# Exploring a minibinder against an MTH1187 family thiamine-binding protein

The target is an MTH1187 family thiamine-binding protein from uncultured Bacteroides sp.

Target sequence: MSVIMEFAIFPIDKGEHVSQYVKKVVEMIDTLPCKSQLTPMGTIVECDTMDECLAVISKANAILEQDAERVYCTATFDNKPGKKDQMEHKIKAVRGE

Starting binder sequence: MREFRSFEEVLEYMLRQDPSMEARRPELERIAEAAGGPEEAIEILQAMLPYMLFALEELRRAS

All structures here are computed models, and all binding outcomes are predictions rather than measurements.

## Variant 1

Q: What is the expected affinity change for Ile31Met in the binder's second helix?

A: None to speak of. Isoleucine touches the target's strand residues Tyr72 and Thr74, whereas methionine, also hydrophobic but more flexible, keeps only Tyr72. This suggests that the Thr74 contact adds little. The starting design remains the baseline.

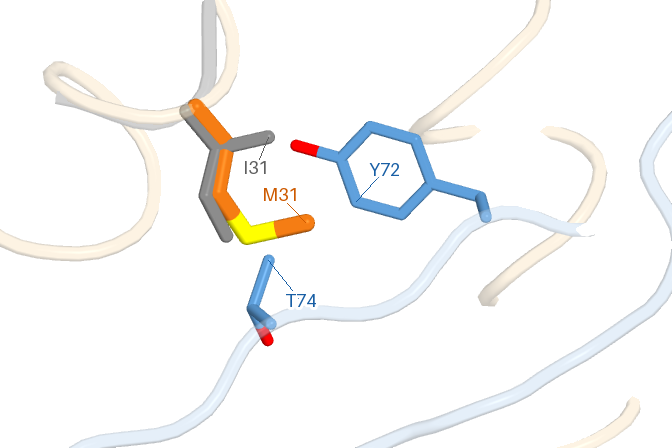
Ile31Met is shown with the old side chain in gray, the new one in orange, and target Tyr72 and Thr74 in blue. Only one of the repeated predictions is pictured each time, with dashes for its possible hydrogen bonds; the description keeps to bonds found in a majority of the models.

## Variant 2

Q: Do Glu40Asp, Ile44Val, Met48Val and Glu58Ile, all in the binder's third helix, hurt predicted binding?

A: Yes, it suffers badly. In the baseline, these positions form a salt bridge with target Arg70 and meet target Tyr72, Phe10, Met41 and Leu38. The variant cannot be placed reliably, so its contacts are unknown. The smaller valines may leave hydrophobic surface uncovered, but no replacement is tested alone. The baseline stays.

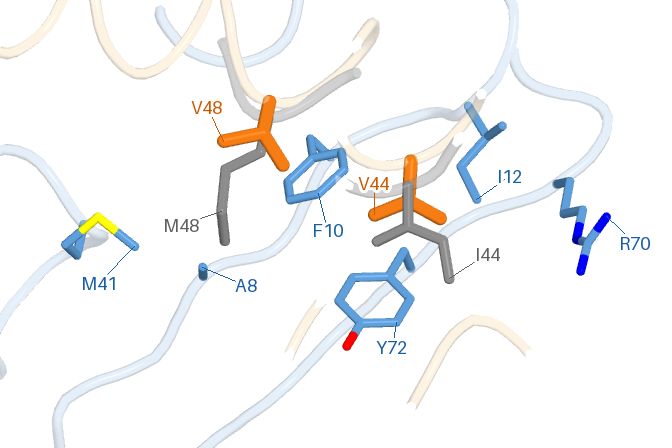
Ile44Val and Met48Val appear with target Phe10, Ile12, Met41 and Tyr72.

## Variant 3

Q: Will Ala32Gly, Pro50Asp and Glu58Val let the binder engage the target more strongly?

A: No, about as strongly, according to the prediction. Binder position 32, in helix 2, has no lasting target contact either way. In helix 3, position 50 still meets target Val18, and position 58 still meets target Leu38. Elsewhere, added packing against target Arg70 and Pro40 may offset lost packing against Met41. None of these replacements is kept.

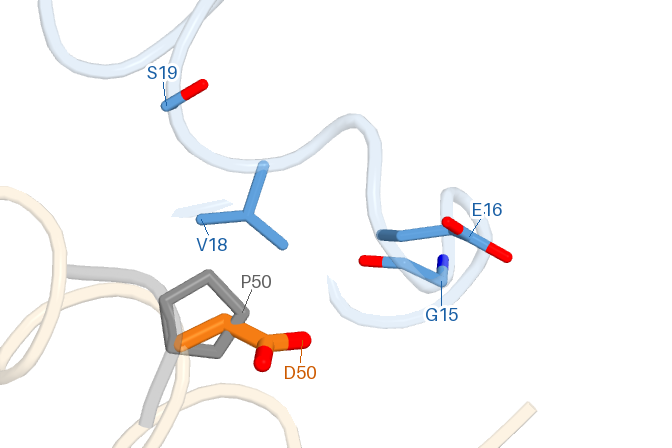
Pro50Asp appears with target Gly15, Glu16, Val18 and Ser19.

## Variant 4

Q: Would you expect Met48Arg, Ala55Leu and Glu58Val in helix 3 to help this binder engage the target?

A: Yes, they are predicted to help. Arginine's long side chain preserves the contact with target Phe10 and trades packing against target Met41 for a hydrogen bond to its backbone. Leucine extends beyond alanine's partner, target Leu38, to Pro40 and Gly42, while valine stays against Leu38. Binder Leu59 also gains target Thr39, although binder Tyr51 loses its hydrogen bond to target Thr43. Fuller coverage of this stretch may explain the gain. All three replacements enter the baseline.

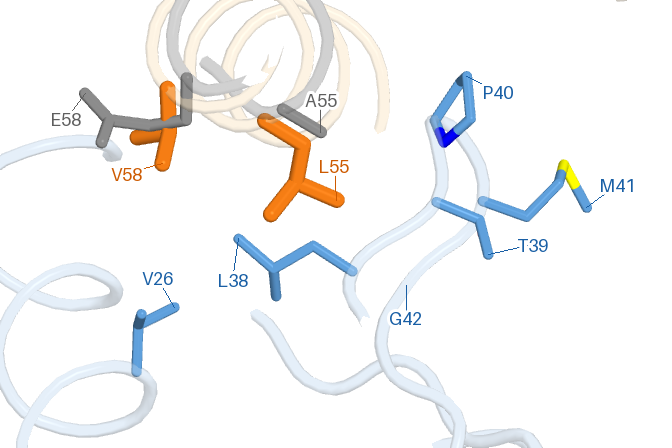
Ala55Leu and Glu58Val appear with target Leu38, Thr39, Pro40 and Gly42.

## Variant 5

Q: Are Arg24Gly, Ile44Leu and Phe54His expected to increase the binder's affinity?

A: No; a decrease is expected. Glycine in helix 2 gives up arginine's salt bridge to target Glu6 and only grazes target Met41. In helix 3, leucine retains target Tyr72, while histidine keeps target Ser19 and Val22 but loses Lys23. These and other packing losses plausibly outweigh a new hydrogen bond from binder Glu27 to target Thr74. The baseline is unchanged.

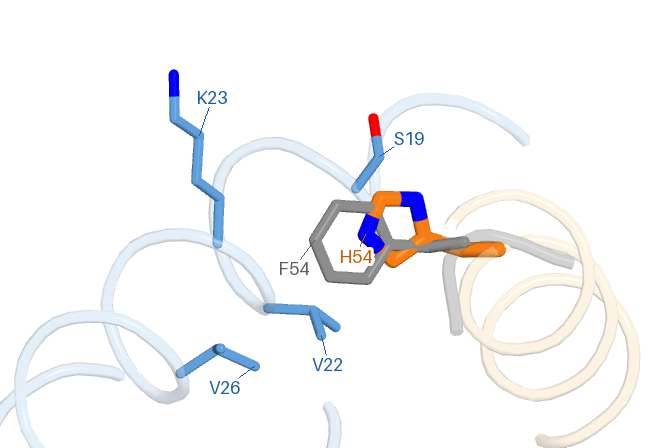
Phe54His appears with target Ser19, Val22, Lys23 and Val26.

## Variant 6

Q: What affinity change is expected from Glu40Asp and Leu59Ile, at opposite ends of the binder's third helix?

A: An increase. The shorter aspartate preserves the salt bridge to target Arg70. Isoleucine keeps target Leu38 and Thr39 but leaves Pro40, as does binder Leu55. Meanwhile, binder Ile44 gains target Ile12. The helix may sit more favorably, though the contacts offer no clear explanation. Both replacements are carried forward.

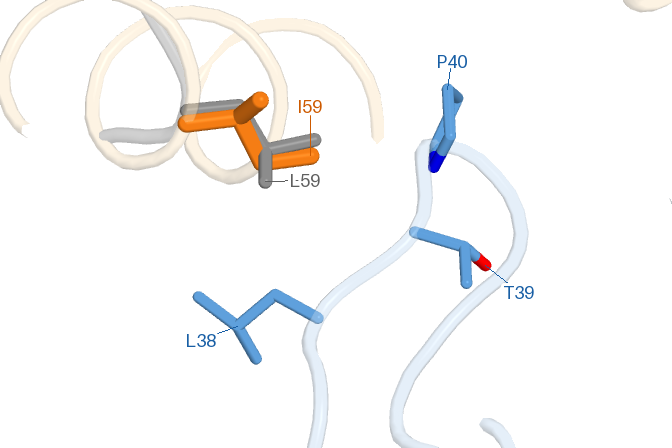
Leu59Ile appears with target Leu38, Thr39 and Pro40.

## Variant 7

Q: Before Glu43Lys and Leu56Phe go on an order sheet, do they hurt predicted binding?

A: Yes, severely. In the baseline's third helix, Glu43 lies against target Ile12 and pairs with target Arg70, while Leu56 touches target Pro40. The variant yields no trustworthy complex. Lysine may repel the arginine, or phenylalanine may crowd the proline, but the effects cannot be separated. Neither is kept.

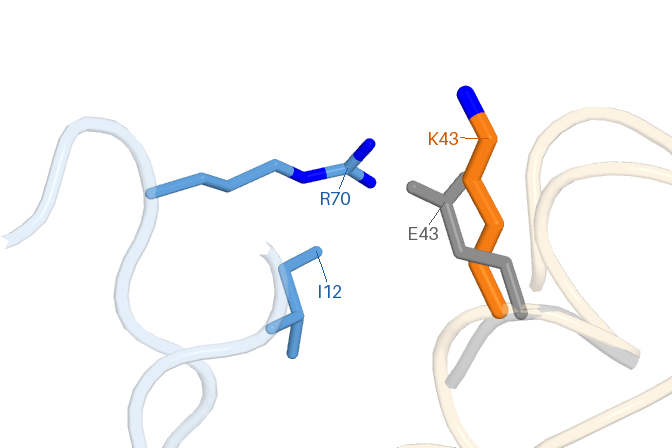
Glu43Lys appears with target Ile12 and Arg70.

## Variant 8

Q: Will Met21Leu and Leu28Thr in helix 2 let the binder engage the target more strongly?

A: No, far less strongly in the prediction. Both original residues rest against target Met41, and binder Met21 also reaches target Pro40. The variant's placement is too uncertain to read. Leucine's shorter reach and threonine's polarity could weaken the hydrophobic cover over this target loop. The baseline stands.

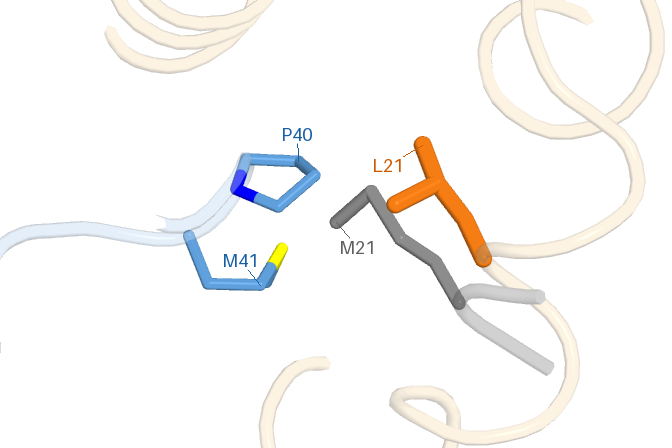
Met21Leu appears with target Pro40 and Met41.

## Variant 9

Q: Would you expect Ile44Tyr, Pro50Leu, Tyr51Phe and Phe54Trp in helix 3 to help the binder?

A: No, they are predicted to hinder engagement greatly. On the target, the new tyrosine trades Ile12 for Phe10, leucine adds Glu16, phenylalanine keeps its predecessor's partners, and tryptophan adds Val26. The binder's second helix, however, loses contacts with target Pro40 and Met41. Bulkier rings may unsettle the overall fit even while touching more residues. The set is dropped.

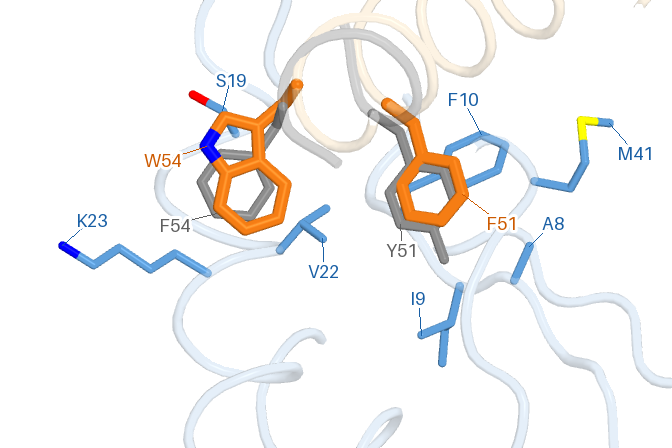
Tyr51Phe and Phe54Trp appear with target Ala8, Phe10, Ser19, Val22 and Lys23.

## Variant 10

Q: Are Met1Arg, Glu43Gln and Arg48Asn expected to raise the binder's affinity?

A: No; a large decrease is expected. In the baseline, the binder's terminal Met1 touches target Gly15, Glu43 meets target Ile12 and Arg70, and Arg48 spans target Phe10 and the Met41 backbone. No dependable arrangement emerges for the variant. Asparagine may be too short for that span, though the other replacements could contribute. The baseline stays.

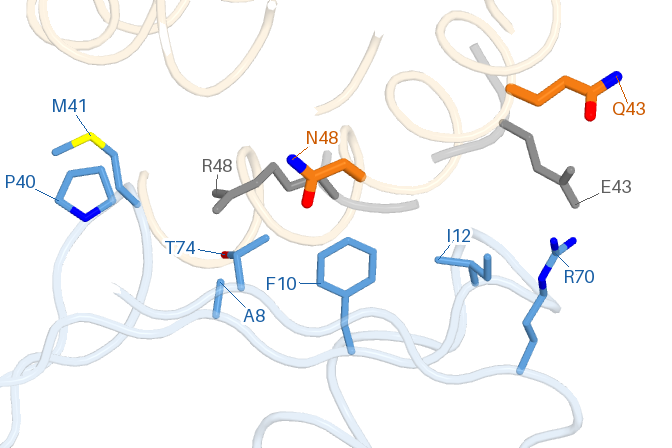
Arg48Asn and Glu43Gln appear with target Phe10, Ile12, Met41 and Arg70.

## Variant 11

Q: What is the expected affinity change for a binder with Met21Phe, Asp40Glu, Tyr51Phe and Phe54Tyr?

A: A decrease. Where binder Met21 fits against target Pro40 and Met41, the rigid phenylalanine merely brushes Pro40. Binder position 40 keeps its salt bridge, and the rings at 51 and 54 keep their partners, with 51 adding target Met41. Binder Ile44 loses target Ile12. Poorer packing at these target loops is a possible cause. Nothing is carried forward.

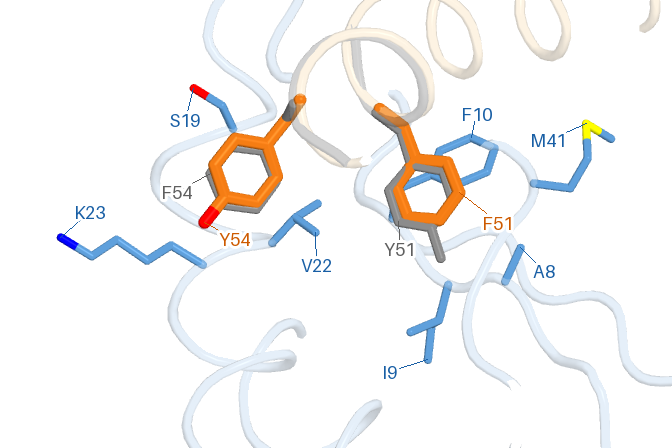
Tyr51Phe and Phe54Tyr appear with target Phe10, Ser19, Val22, Lys23 and Met41.

## Variant 12

Q: Does Pro50Leu alone, in the binder's third helix, hurt predicted binding?

A: No, it actually helps. Leucine keeps target Val18 and adds target Glu16. Binder Ile31 gains packing against target Tyr72, and binder Arg48 against target Met41. The improvement comes despite binder Glu43 losing its salt bridge and binder Ala47 leaving target Ile12. Since aspartate here brings no gain within variant 3, leucine's hydrophobic reach may matter more than simply removing a helix-disrupting proline. Pro50Leu joins the baseline.

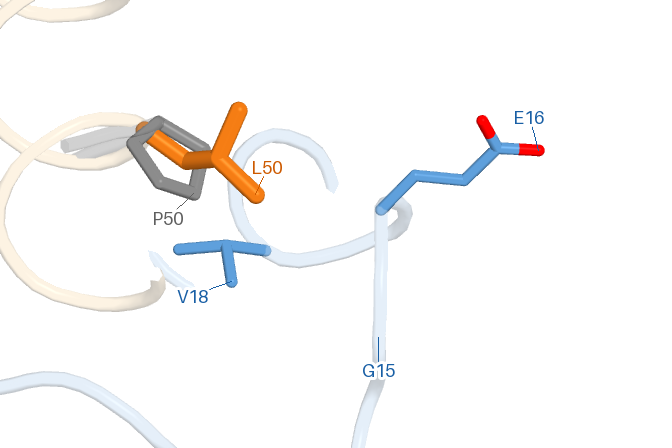
Pro50Leu appears with target Gly15, Glu16 and Val18.

## Variant 13

Q: Will Leu15Val, Gly36Asp, Ile42Val and Phe54Tyr let the binder engage the target more strongly?

A: Yes, stronger engagement is predicted. Binder positions 15 (helix 1), 36 (a loop) and 42 (helix 3) make no persistent target contact before or after. Tyrosine meets target Ser19, Val22 and Lys23, just as phenylalanine does. Its hydroxyl may suit this partly polar surface, but the unchanged contacts do not explain the gain. All four replacements enter the baseline.

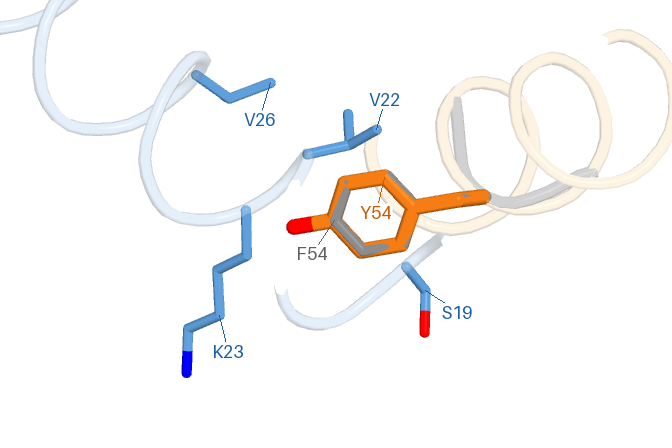
Phe54Tyr appears with target Ser19, Val22, Lys23 and Val26.

## Variant 14

Q: Would you expect Arg48Glu in helix 3 to help this binder engage the target?

A: No, it is expected to hinder engagement. Glutamate still touches target Phe10 but loses both the packing and the backbone hydrogen bond with target Met41. Binder Glu27 also leaves Met41. A shorter, negatively charged side chain seems poorly suited to this spot. The baseline keeps arginine.

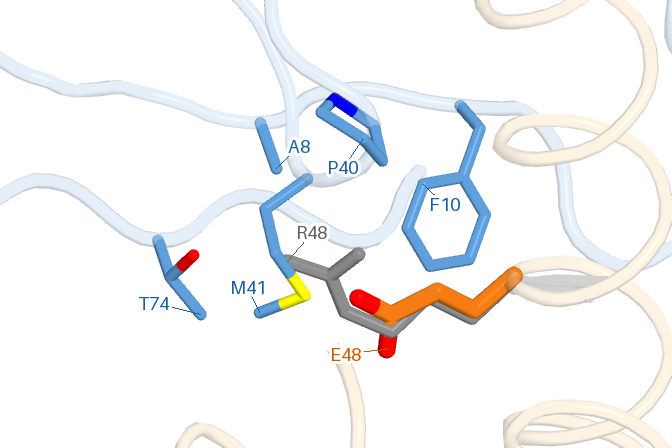
Arg48Glu appears with target Ala8, Phe10, Pro40 and Met41.

## Variant 15

Q: Is Ile31Glu in helix 2 expected to increase the binder's affinity?

A: No; essentially no change is expected. Glutamate lies against target Tyr72 as isoleucine does, again suggesting a tolerant position. Binder Glu27 and Leu28 lose contact with target Met41, and binder Arg48 loses its hydrogen bond, so that bond alone probably does not explain arginine's advantage. The baseline keeps isoleucine.

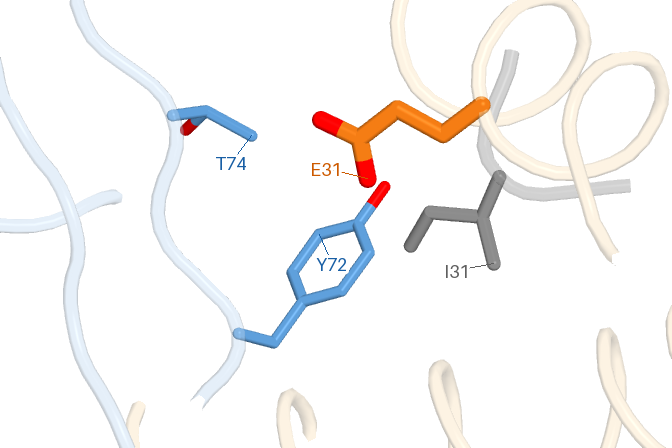
Ile31Glu appears with target Tyr72 and Thr74.

## Variant 16

Q: What affinity change is expected from Asp40Tyr, Ile44Ala, Tyr51Met and Ile59Ser in the binder's third helix?

A: A large decrease. On the target, the baseline's aspartate pairs with Arg70, its tyrosine nestles among Ala8, Phe10, Val22 and Gly42, and its isoleucines cover the Ile12 and Leu38 regions. The variant has no reliably modelled position. Removing the charge and trimming these side chains probably weakens several anchors at once. The baseline holds.

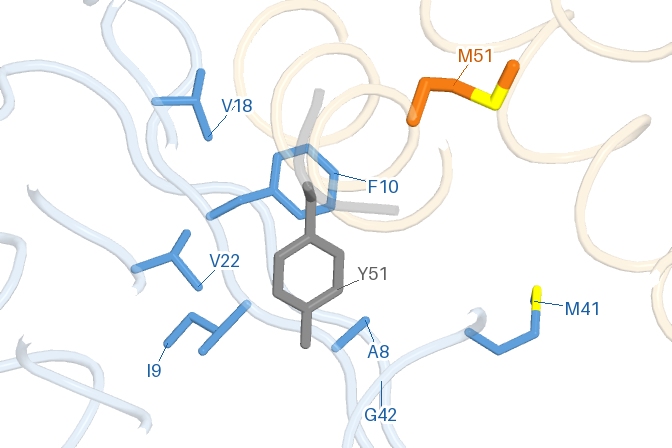
Tyr51Met, with the variant laid onto the earlier design's pose, appears with target Ala8, Phe10, Val22 and Gly42.

## The resulting design

Variant 13 is the best overall, with a confidently modelled interface and far better predicted binding than the start. It carries Leu15Val, Gly36Asp, Glu40Asp, Ile42Val, Met48Arg, Pro50Leu, Phe54Tyr, Ala55Leu, Glu58Val and Leu59Ile.

Final binder sequence: MREFRSFEEVLEYMVRQDPSMEARRPELERIAEAADGPEDAVEILQARLLYMLYLLEVIRRAS

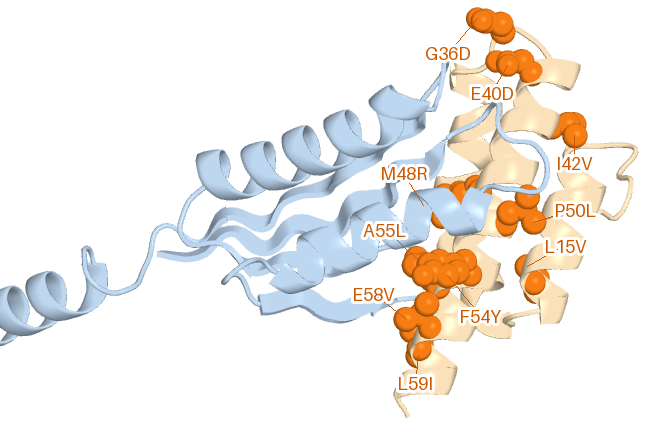
The final complex shows the target in pale blue and the binder in pale orange, with side chains that differ from the start as orange spheres.

## What this target wants from a binder

The predictions favor a largely hydrophobic face on the binder's third helix. The clearest evidence, from single replacements, supports a long arginine at 48, reaching target Phe10 and Met41, and leucine at 50, against target Glu16 and Val18.

Grouped replacements give less certain support for isoleucine at binder position 44, tyrosines at 51 and 54, and aliphatic side chains at 55, 58 and 59 around target Leu38. They also favor binder Asp40 and Glu43 near target Arg70 and Ile12. On helix 2, they favor keeping Met21 and Leu28 against target Met41, and Arg24 paired with target Glu6. Binder position 31 tolerates methionine or glutamate.

The predictions argue directly against glutamate at binder position 48. More tentatively, they disfavor short side chains at 24, 44 or 48, lysine at 43, a polar residue at 28, and several enlarged aromatic side chains at once.